Substitutions in an antibody against an MmcQ/YjbR family protein

A methionine at the end of a helix, gripped by the antibody's heavy chain, is the landmark of this site. It belongs to an MmcQ/YjbR family DNA-binding protein from a Chloroflexota bacterium, and around it lies a surface where hydrophobic side chains alternate with acidic ones. All structures and binding outcomes described here are computational predictions, not measurements.

The target sequence: MTVEDAARLALALPEVNEGTRFGHRTWFVAGQGFAWERPLSKADVRRLGGEPPPEGPLLAVRVANLEEKEVLMMDPPHGFFDIEHFRGYPAVLVRLQLVDEDLLKMALVEAWHACAPPSLAAVAPPRPLRREG

The starting antibody Fv: VH: DVQLQESGPSLVKPSQTLSLTCSVTGDSVTRDVWSWIRKFPGNRLEYMGYVFYDGRLNYNPSLKSRISITRDTSKNQYYLDLNSVTTEDTATYYCANGSPHYWGQGTLVTVSA VL: DIVLTQSPATLSVTPGNSVSLSCRASQSVGFLLHWYQQKSHESPRLLIKYVSILASGIPSRFSGSGSGTDFTLSINSVETEDFGMYFCQQLRSLVFTFGGGTKLEIK

Co-folded model of the target and the binder:
């Protein structure tokens, strides 16, 4: 997956627009960023404790809450990981080179629902995902 | 790979405490998540609770007043205590690790007078 | 609690035919849904995680699909070793729940 693929998937969701936040591409619903490019900072790399930093573009995605994040990180899907900077914050990182496309679509839908206002989420279609690969 | 083995009594009387041990090889009980799951007669599975790598616990609310999960890191074991059992607690008890990905063989515990 | 309803309760199939098993959630579980197989006298085995990701060592004749509240496990060309119980599990809530199961049996 590329950043342009992630952009296409995010922009297919209701009432999504693209902008920037802190110099990085960010996808918003009703003014709330639910997904954004998130390269690791130098501080983030230091906190990896000598592990090689992940290669390729990284996408941050919101999750619904900290409990759901905890469950997801127990046995994360290939390409999903957390960083110390996100401790106590309901978001995770995705390695776009590794992630399955259908899984990224589902993760973006869930991120959208985590940030969409209740009135918009109530009228949006049920969390359907396209079945194409 | 992780291997898990349940041990404990196969028969417990009503009102007593059911105590089971899970012995773990291939990983440490201080990593990942370690759970207890039971299967009732009639094939219904119930998630009972887990202990997280940092010692945090989560219990099924229906069991919260009766369940305790503990661990002994020196023996690489974790435990289930279920207080005040009734015949409705008769089930096959599994210890498990991950999502769960690894399951023990299961141990049948019968609660009867 | 999130209730998972599996249908049918029993599915009889001739080996070589394909089947689909349904799991429906009482509220959305997003993509936090796993499938397990349990054969007679064995422990459950993880088949599919996160709706559609095959677990290590699982044959490609198994596949999963769905989203939100409606999920399907498909077995293409059922083999005799596939007979047994199949369970879905949601992981959205920290109190994880299982479906009631579907028994896959020989016709």
């Amino acid at each position: 997956m590329t950043v342009e693929d992630a952009a296409r998937l995010a922009l297919a969701l209701p009432e999504v627009n693209e902008g920037t936040r802190f110099g990085h591409r960010t996808w918003f619903v009703a003014g709330q960023g639910f997904a954004w490019e998130r390269p690791l900072s130098k501080a983030d790399v230091r906190r990896l404790g000598g592990e090689p930093p992940p290669e390729g573009p990284l996408l941050a995605v919101r999750v619904a809450n900290l409990e759901e994040k905890e469950v997801l990180m127990m046995d994360p899907p290939h390409g999903f990981f957390d960083i110390e900077h996100f401790r106590g914050y309901p978001a995770v990182l995705v390695r776009l080179q590794l992630v399955d496309e259908d899984l990224l679509k589902m993760a973006l839908v869930e991120a959208w629902h985590a940030c969409a206002p209740p009135s918009l989420a109530a009228v949006a279609p049920p969390r359907p995902l396209r079945r194409e690969g | 790979d992780v291997q898990l083995q349940e041990s404990g009594p196969s028969l417990v009387k009503p009102s007593q405490t059911l105590s089971l041990t899970c012995s773990v090889t291939g990983d440490s009980v201080t990593r990942d998540v370690w759970s207890w799951i039971r299967k009732f007669p009639g094939n219904r599975l119930e998630y009972m609770g887990y202990v997280f790598y940092d010692g945090r616990l989560n219990y099924n609310p229906s069991l919260k007043s009766r369940i305790s999960i503990t661990r002994d890191t020196s023996k690489n074991q974790y435990y289930l205590d279920l207080n005040s059992v009734t015949t409705e607690d008769t089930a096959t008890y599994y210890c498990a690790n991950g999502s769960p990905h690894y399951w023990g063989q299961g141990t049948l515990v019968t609660v009867s007078a | 609690d999130i209730v998972l309803t599996q249908s049918p309760a029993t599915l009889s199939v001739t080996p070589g035919n394909s089947v689909s098993l349904s799991c429906r959630a009482s509220q959305s579980v997003g993509f936090l849904l796993h499938w397990y197989q349990q054969k007679s006298h064995e422990s459950p085995r993880l088949l599919i995680k996160y709706v559609s990701i095959l677990a290590s060592g699982i044959p490609s004749r198994f596949s999963g699909s769905g989203s939100g509240t409606d999920f399907t496990l498909s077995i293409n060309s059922v083999e005799t070793e596939d007979f047994g119980m199949y369970f879905c599990q949601q992981l959205r809530s920290l109190v994880f729940t299982f479906g009631g199961g579907t028994k896959l049996e020989i016709k």

Antibody residues carry H: or L: for the heavy or light chain and are numbered sequentially along each chain. Residues without a prefix are the target's.

The methionine is Met74, and H:Val33, H:Tyr50 and H:Phe52 lie against it. Its helix also presents Glu67, Glu68, Glu70, Val71 and Leu72, and leads into a loop containing Asp75, Pro76 and Pro77. The light chain reaches across to Asp100 and a second helical stretch, from Asp102 to Glu110. Each trial makes one substitution in the incumbent, the best design so far, and is compared with it.

Trial 1. L:Phe31Leu, in CDR-L1, is strongly disfavored by the calculation. The phenylalanine rests against Leu72, Leu103, Met106, Ala107 and Glu110, so it spans both helices. With leucine, the antibody can no longer be placed reliably on the target. Leucine is hydrophobic too, which suggests that this patch needs the size or flat face of the ring as well. The starting design remains the incumbent.

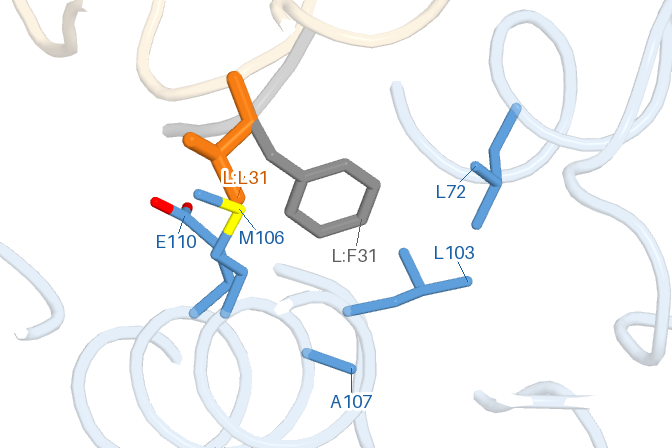
L:Phe31Leu beside Leu72, Leu103, Met106, Ala107 and Glu110, with the old side chain gray, the new one orange and target residues blue. Throughout, dashed lines are the polar contacts of just the one model drawn; the text goes by what most predictions agree on, which may be fewer bonds.

Trial 2. H:Phe52Tyr, in CDR-H2, leaves predicted affinity about where it was. Tyrosine lies against Met74 just as phenylalanine does, and its hydroxyl finds no steady partner. Elsewhere, L:Ile53 picks up a contact with Leu103, to no evident benefit. The position appears to have room for the hydroxyl but little use for it, and phenylalanine stays.

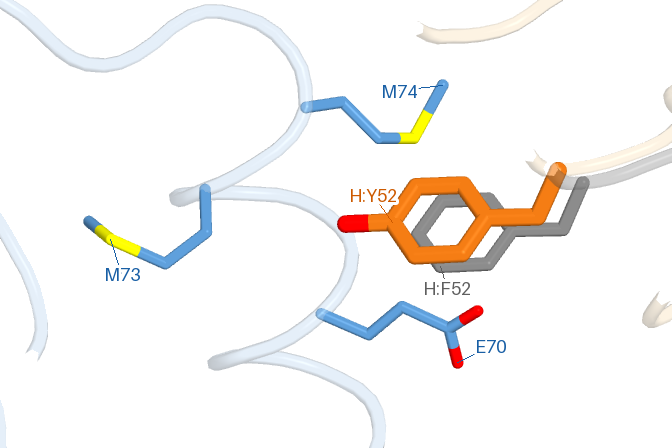
H:Phe52Tyr with Glu70, Met73 and Met74.

Trial 3. With H:His101Arg, in CDR-H3, predicted affinity rises. The histidine has no lasting contact with the target, whereas the arginine forms a salt bridge with Asp75. H:Ser99 gives up its hydrogen bond to that aspartate, and L:Ile53 gains the Leu103 contact. Arginine is longer than histidine and dependably positive, so the likely benefit is a charged partner for the carboxylate in place of a neutral one. This variant becomes the incumbent.

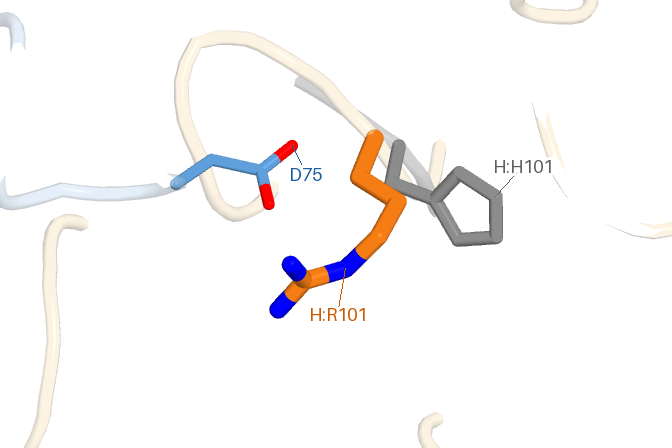
H:His101Arg with Asp75.

Trial 4. L:Ser52Asp, in CDR-L2, is predicted to bind much worse. The serine only grazes Asp100 and Met106, and the aspartate variant has no dependable binding mode from which to read new contacts. A carboxylate here would sit close to Asp100 and Asp102, making charge repulsion the natural suspect. The substitution is dropped.

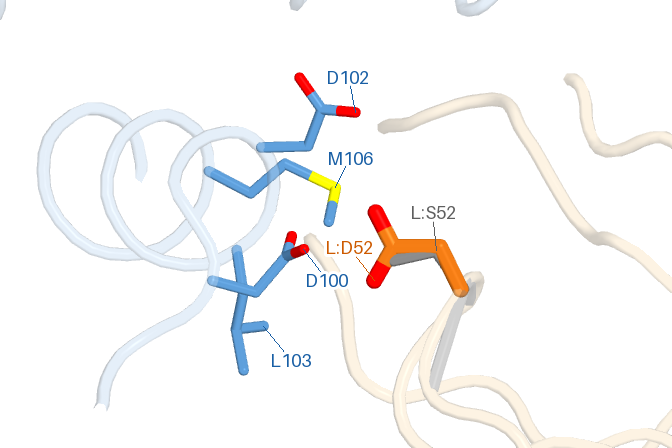
L:Ser52Asp, with the variant overlaid on the earlier design's pose, near Asp100, Asp102, Leu103 and Met106.

Trial 5. For L:Phe31Lys, predicted affinity falls sharply. The ring's packing across the two helices is given up, and the model again fails to settle on a complex. Lysine could in principle pair with Glu110, but it would also bring a charge among Leu72, Leu103, Met106 and Ala107. Neither this flexible chain nor the branched leucine seems able to stand in for the aromatic surface, so phenylalanine is retained.

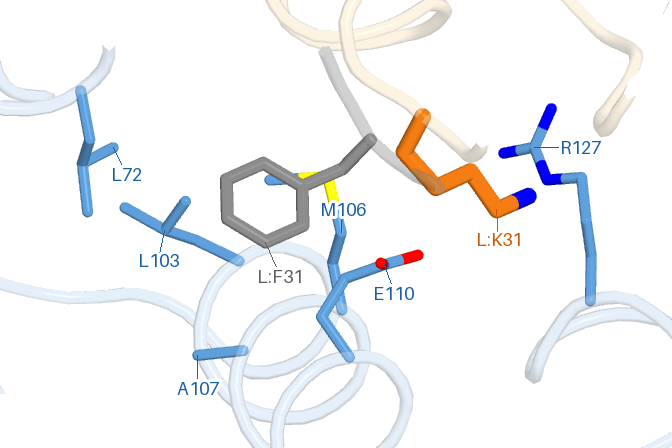
L:Phe31Lys among Leu72, Leu103, Met106, Ala107, Glu110 and Arg127.

Trial 6. The calculation heavily disfavors L:Gly30Asn, in CDR-L1. The glycine makes only glancing contact with Glu110, and the asparagine variant's position on the target is uncertain, so the contacts do not explain the loss. There may be no room for a side chain, or the loop may need glycine's backbone freedom to present the neighboring L:Phe31. The incumbent keeps its glycine.

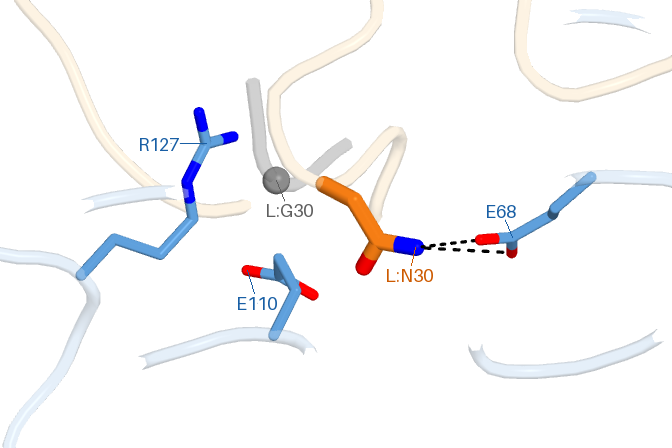
L:Gly30Asn with Glu68, Glu110 and Arg127.

Trial 7. L:Phe96Lys, in CDR-L3, gives a design predicted to bind far worse. The phenylalanine covers Val71, while the lysine leaves it and lies against Met74 without forming a salt bridge. L:Ile53 also loses touch with Asp100. The probable cost lies in trading a hydrophobic contact for an unpaired charge between the two proteins, and the change is set aside.

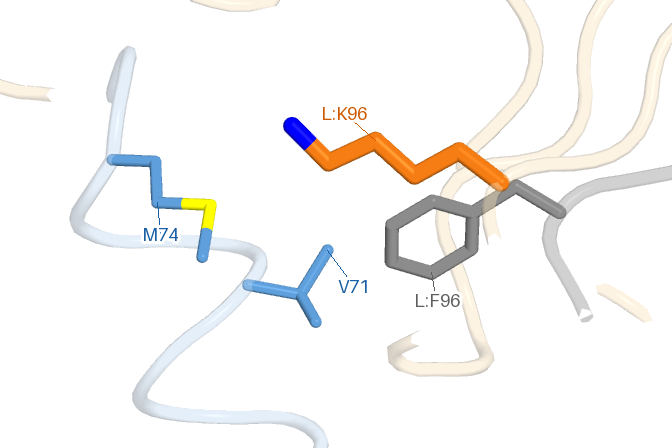
L:Phe96Lys with Val71 and Met74.

Trial 8. L:Ser52Lys is favored by the calculation. Where serine scarcely reaches the target, lysine runs along Asp100 and forms salt bridges with both Asp100 and Asp102. H:Ser99 also comes into contact with Met74. Aspartate and lysine have opposite effects at this position, which makes a good case that it responds to charge, with the acidic pair preferring a positive neighbor. The new incumbent carries L:Lys52 together with H:Arg101.

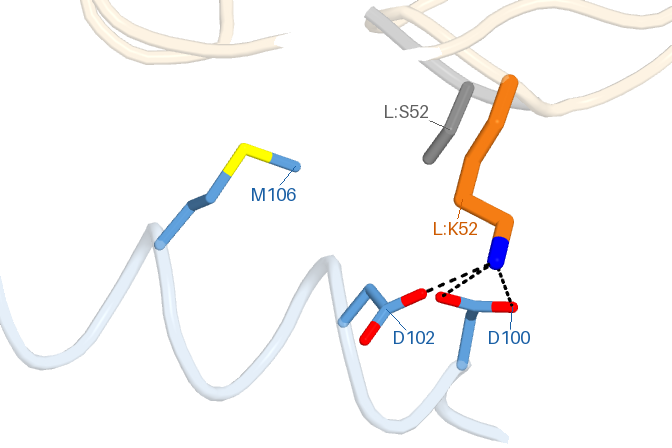
L:Ser52Lys with Asp100, Asp102 and Met106.

Trial 9. Predicted affinity falls with L:Leu91Phe, in CDR-L3. Both side chains touch Val71, so the ring adds no new partner. Meanwhile L:Val51 loses Met106 and H:Ser99 loses Met74. The bulkier residue may be nudging the antibody out of its fit against an already well-covered valine. Leucine is kept.

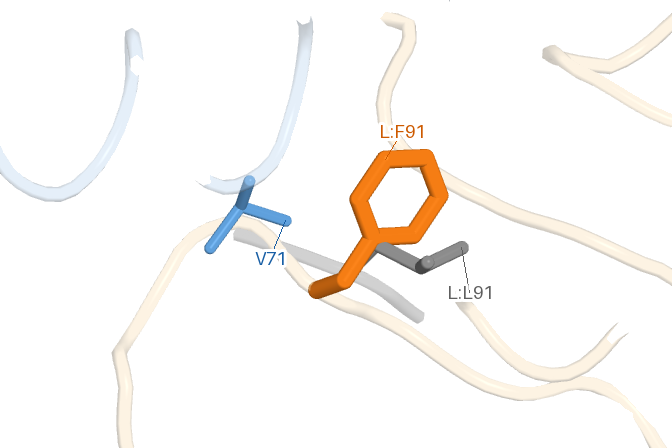
L:Leu91Phe with Val71.

Trial 10. H:Phe52Leu is predicted to bind about as well as the incumbent. The phenylalanine now touches both Glu70 and Met74, and leucine keeps only Glu70. Elsewhere, H:Ser99 exchanges its Met74 contact for a hydrogen bond to Asp75, H:Arg101 loses its salt bridge to that residue, and L:Lys52 settles against Asp102. These shifts may offset one another, or the contacts may individually matter little. The same exchange of phenylalanine for leucine that is so costly at L:Phe31 is tolerated here, though it is not adopted.

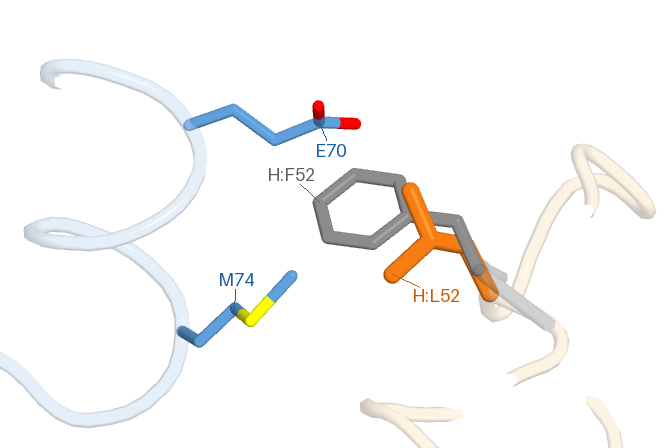
H:Phe52Leu with Glu70 and Met74.

Trial 11. H:Gly98Arg, in CDR-H3, is predicted to bind better. The glycine makes no consistent contact, but the arginine lies against Asp75 and forms a salt bridge with it. H:Tyr50 gains a hydrogen bond to Glu70, while H:Ser99 lets go of Met74. Asp75 already has L:Lys49 and H:Arg101 as partners, yet it seems to benefit from further positive charge and closer packing, although the new bond to Glu70 may contribute too. H:Arg98 joins the incumbent.

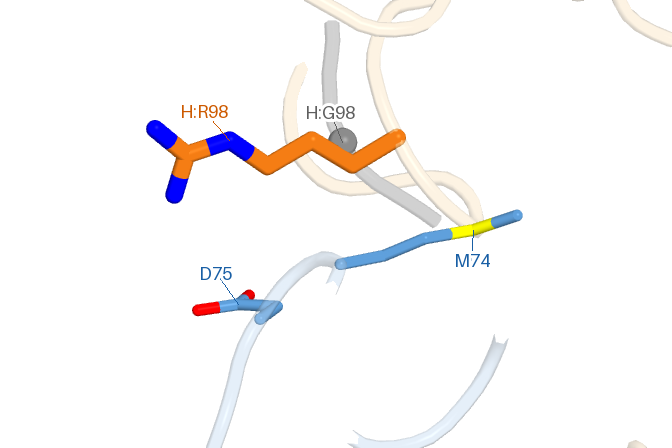
H:Gly98Arg with Met74 and Asp75.

Trial 12. The calculation is essentially indifferent to H:Asn58Thr, in CDR-H2. Neither asparagine nor threonine holds a contact with the target, and nothing else in the interface changes. That fits an exchange of small polar residues just outside the binding surface. The incumbent is unchanged.

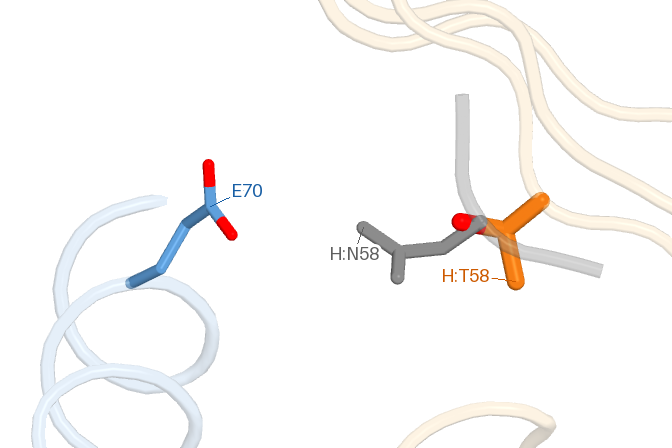
H:Asn58Thr with Glu70.

Trial 13. L:Tyr50Gly, in CDR-L2, brings a large fall in predicted affinity. The tyrosine lies against Leu72, Asp75, Pro76 and Pro77, and hydrogen-bonds to the backbone of Leu72 and Asp75. Glycine offers only a faint touch on Met106. The neighbors loosen as well, with L:Lys52 no longer packed against Asp100 and L:Ile53 parted from Leu103, and a new contact between L:Phe96 and Met74 does not make up the difference. The tyrosine appears to anchor CDR-L2 where the target's helix turns into the loop, and it stays.

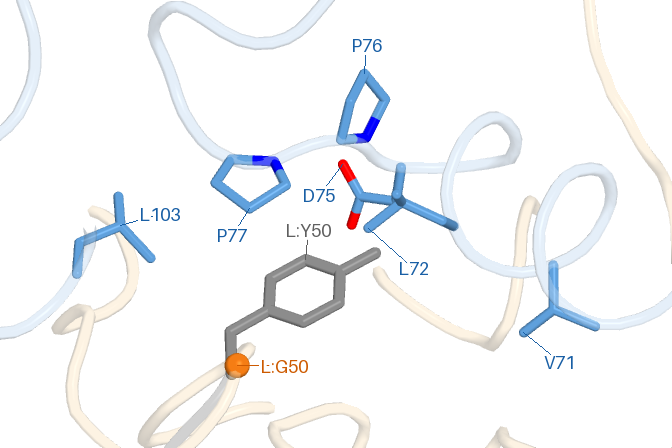
L:Tyr50Gly with Val71, Leu72, Asp75, Pro76, Pro77 and Leu103.

Trial 14. L:Phe96Tyr makes no clear difference to predicted affinity. The ring still covers Val71, and the hydroxyl adds a hydrogen bond to Glu67. That bond may do little more than repay the cost of taking both groups out of water. Set beside the lysine result, this suggests that hydrophobic cover for Val71 is what matters here. Phenylalanine is retained.

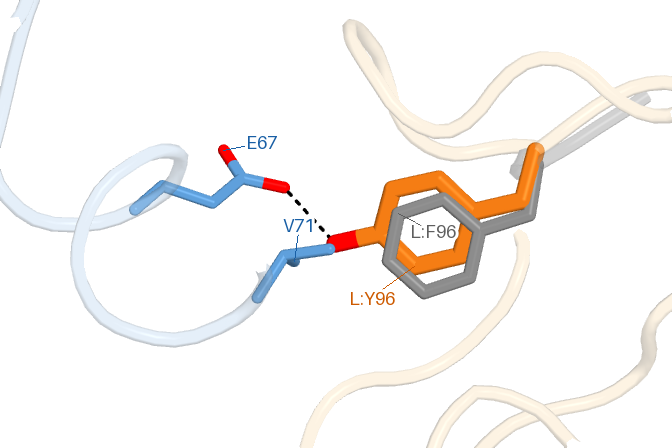
L:Phe96Tyr with Glu67 and Val71.

The best design overall is the one from trial 11, carrying H:Gly98Arg, H:His101Arg and L:Ser52Lys. It is predicted to bind far better than the starting antibody, and its interface is modelled with confidence.

Its sequence: VH: DVQLQESGPSLVKPSQTLSLTCSVTGDSVTRDVWSWIRKFPGNRLEYMGYVFYDGRLNYNPSLKSRISITRDTSKNQYYLDLNSVTTEDTATYYCANRSPRYWGQGTLVTVSA VL: DIVLTQSPATLSVTPGNSVSLSCRASQSVGFLLHWYQQKSHESPRLLIKYVKILASGIPSRFSGSGSGTDFTLSINSVETEDFGMYFCQQLRSLVFTFGGGTKLEIK

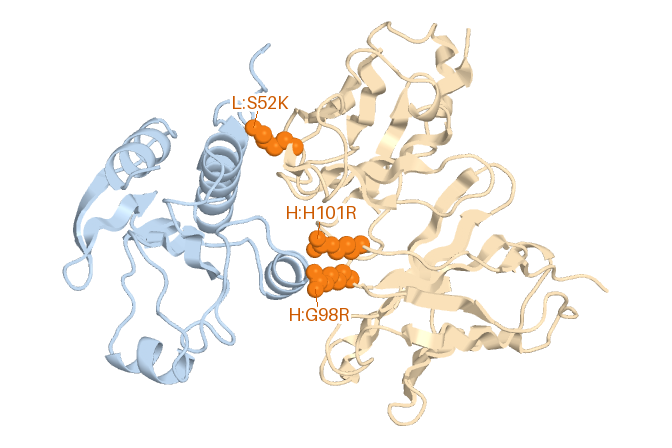
The whole final complex, with the target pale blue, the antibody pale orange and the side chains that differ from the start as orange spheres.

The predictions favor a binder that keeps its aromatic anchors and sets long, positive side chains against the target's acidic loop and helix edge. L:Phe31 should be kept on the hydrophobic patch formed by Leu72, Leu103, Met106 and Ala107, with glycine beside it at L:30. L:Tyr50 supplies both a ring and hydrogen bonding where the first helix meets the proline-containing loop. Val71 is best served by phenylalanine or tyrosine at L:96 and by leucine rather than phenylalanine at L:91.

The predicted gains come from arginine at H:98 and H:101, facing Asp75, and lysine at L:52, facing Asp100 and Asp102. All replace residues that had little or no contact with the target. The salt bridges from H:Arg56 to Glu70 and from L:Arg92 to Glu68 and Glu110 follow the same pattern, though those positions are untested. There is latitude at H:52, beside Met74, which accepts phenylalanine, tyrosine or leucine, and at H:58, which accepts asparagine or threonine.

The calculations argue against an acidic residue facing Asp100 and Asp102, against shrinking the anchors at L:31 and L:50, and against replacing the rings at L:31 or L:96 with lysine. Even on so acidic a surface, added positive charge is favored only where it meets a carboxylate without displacing a hydrophobic contact.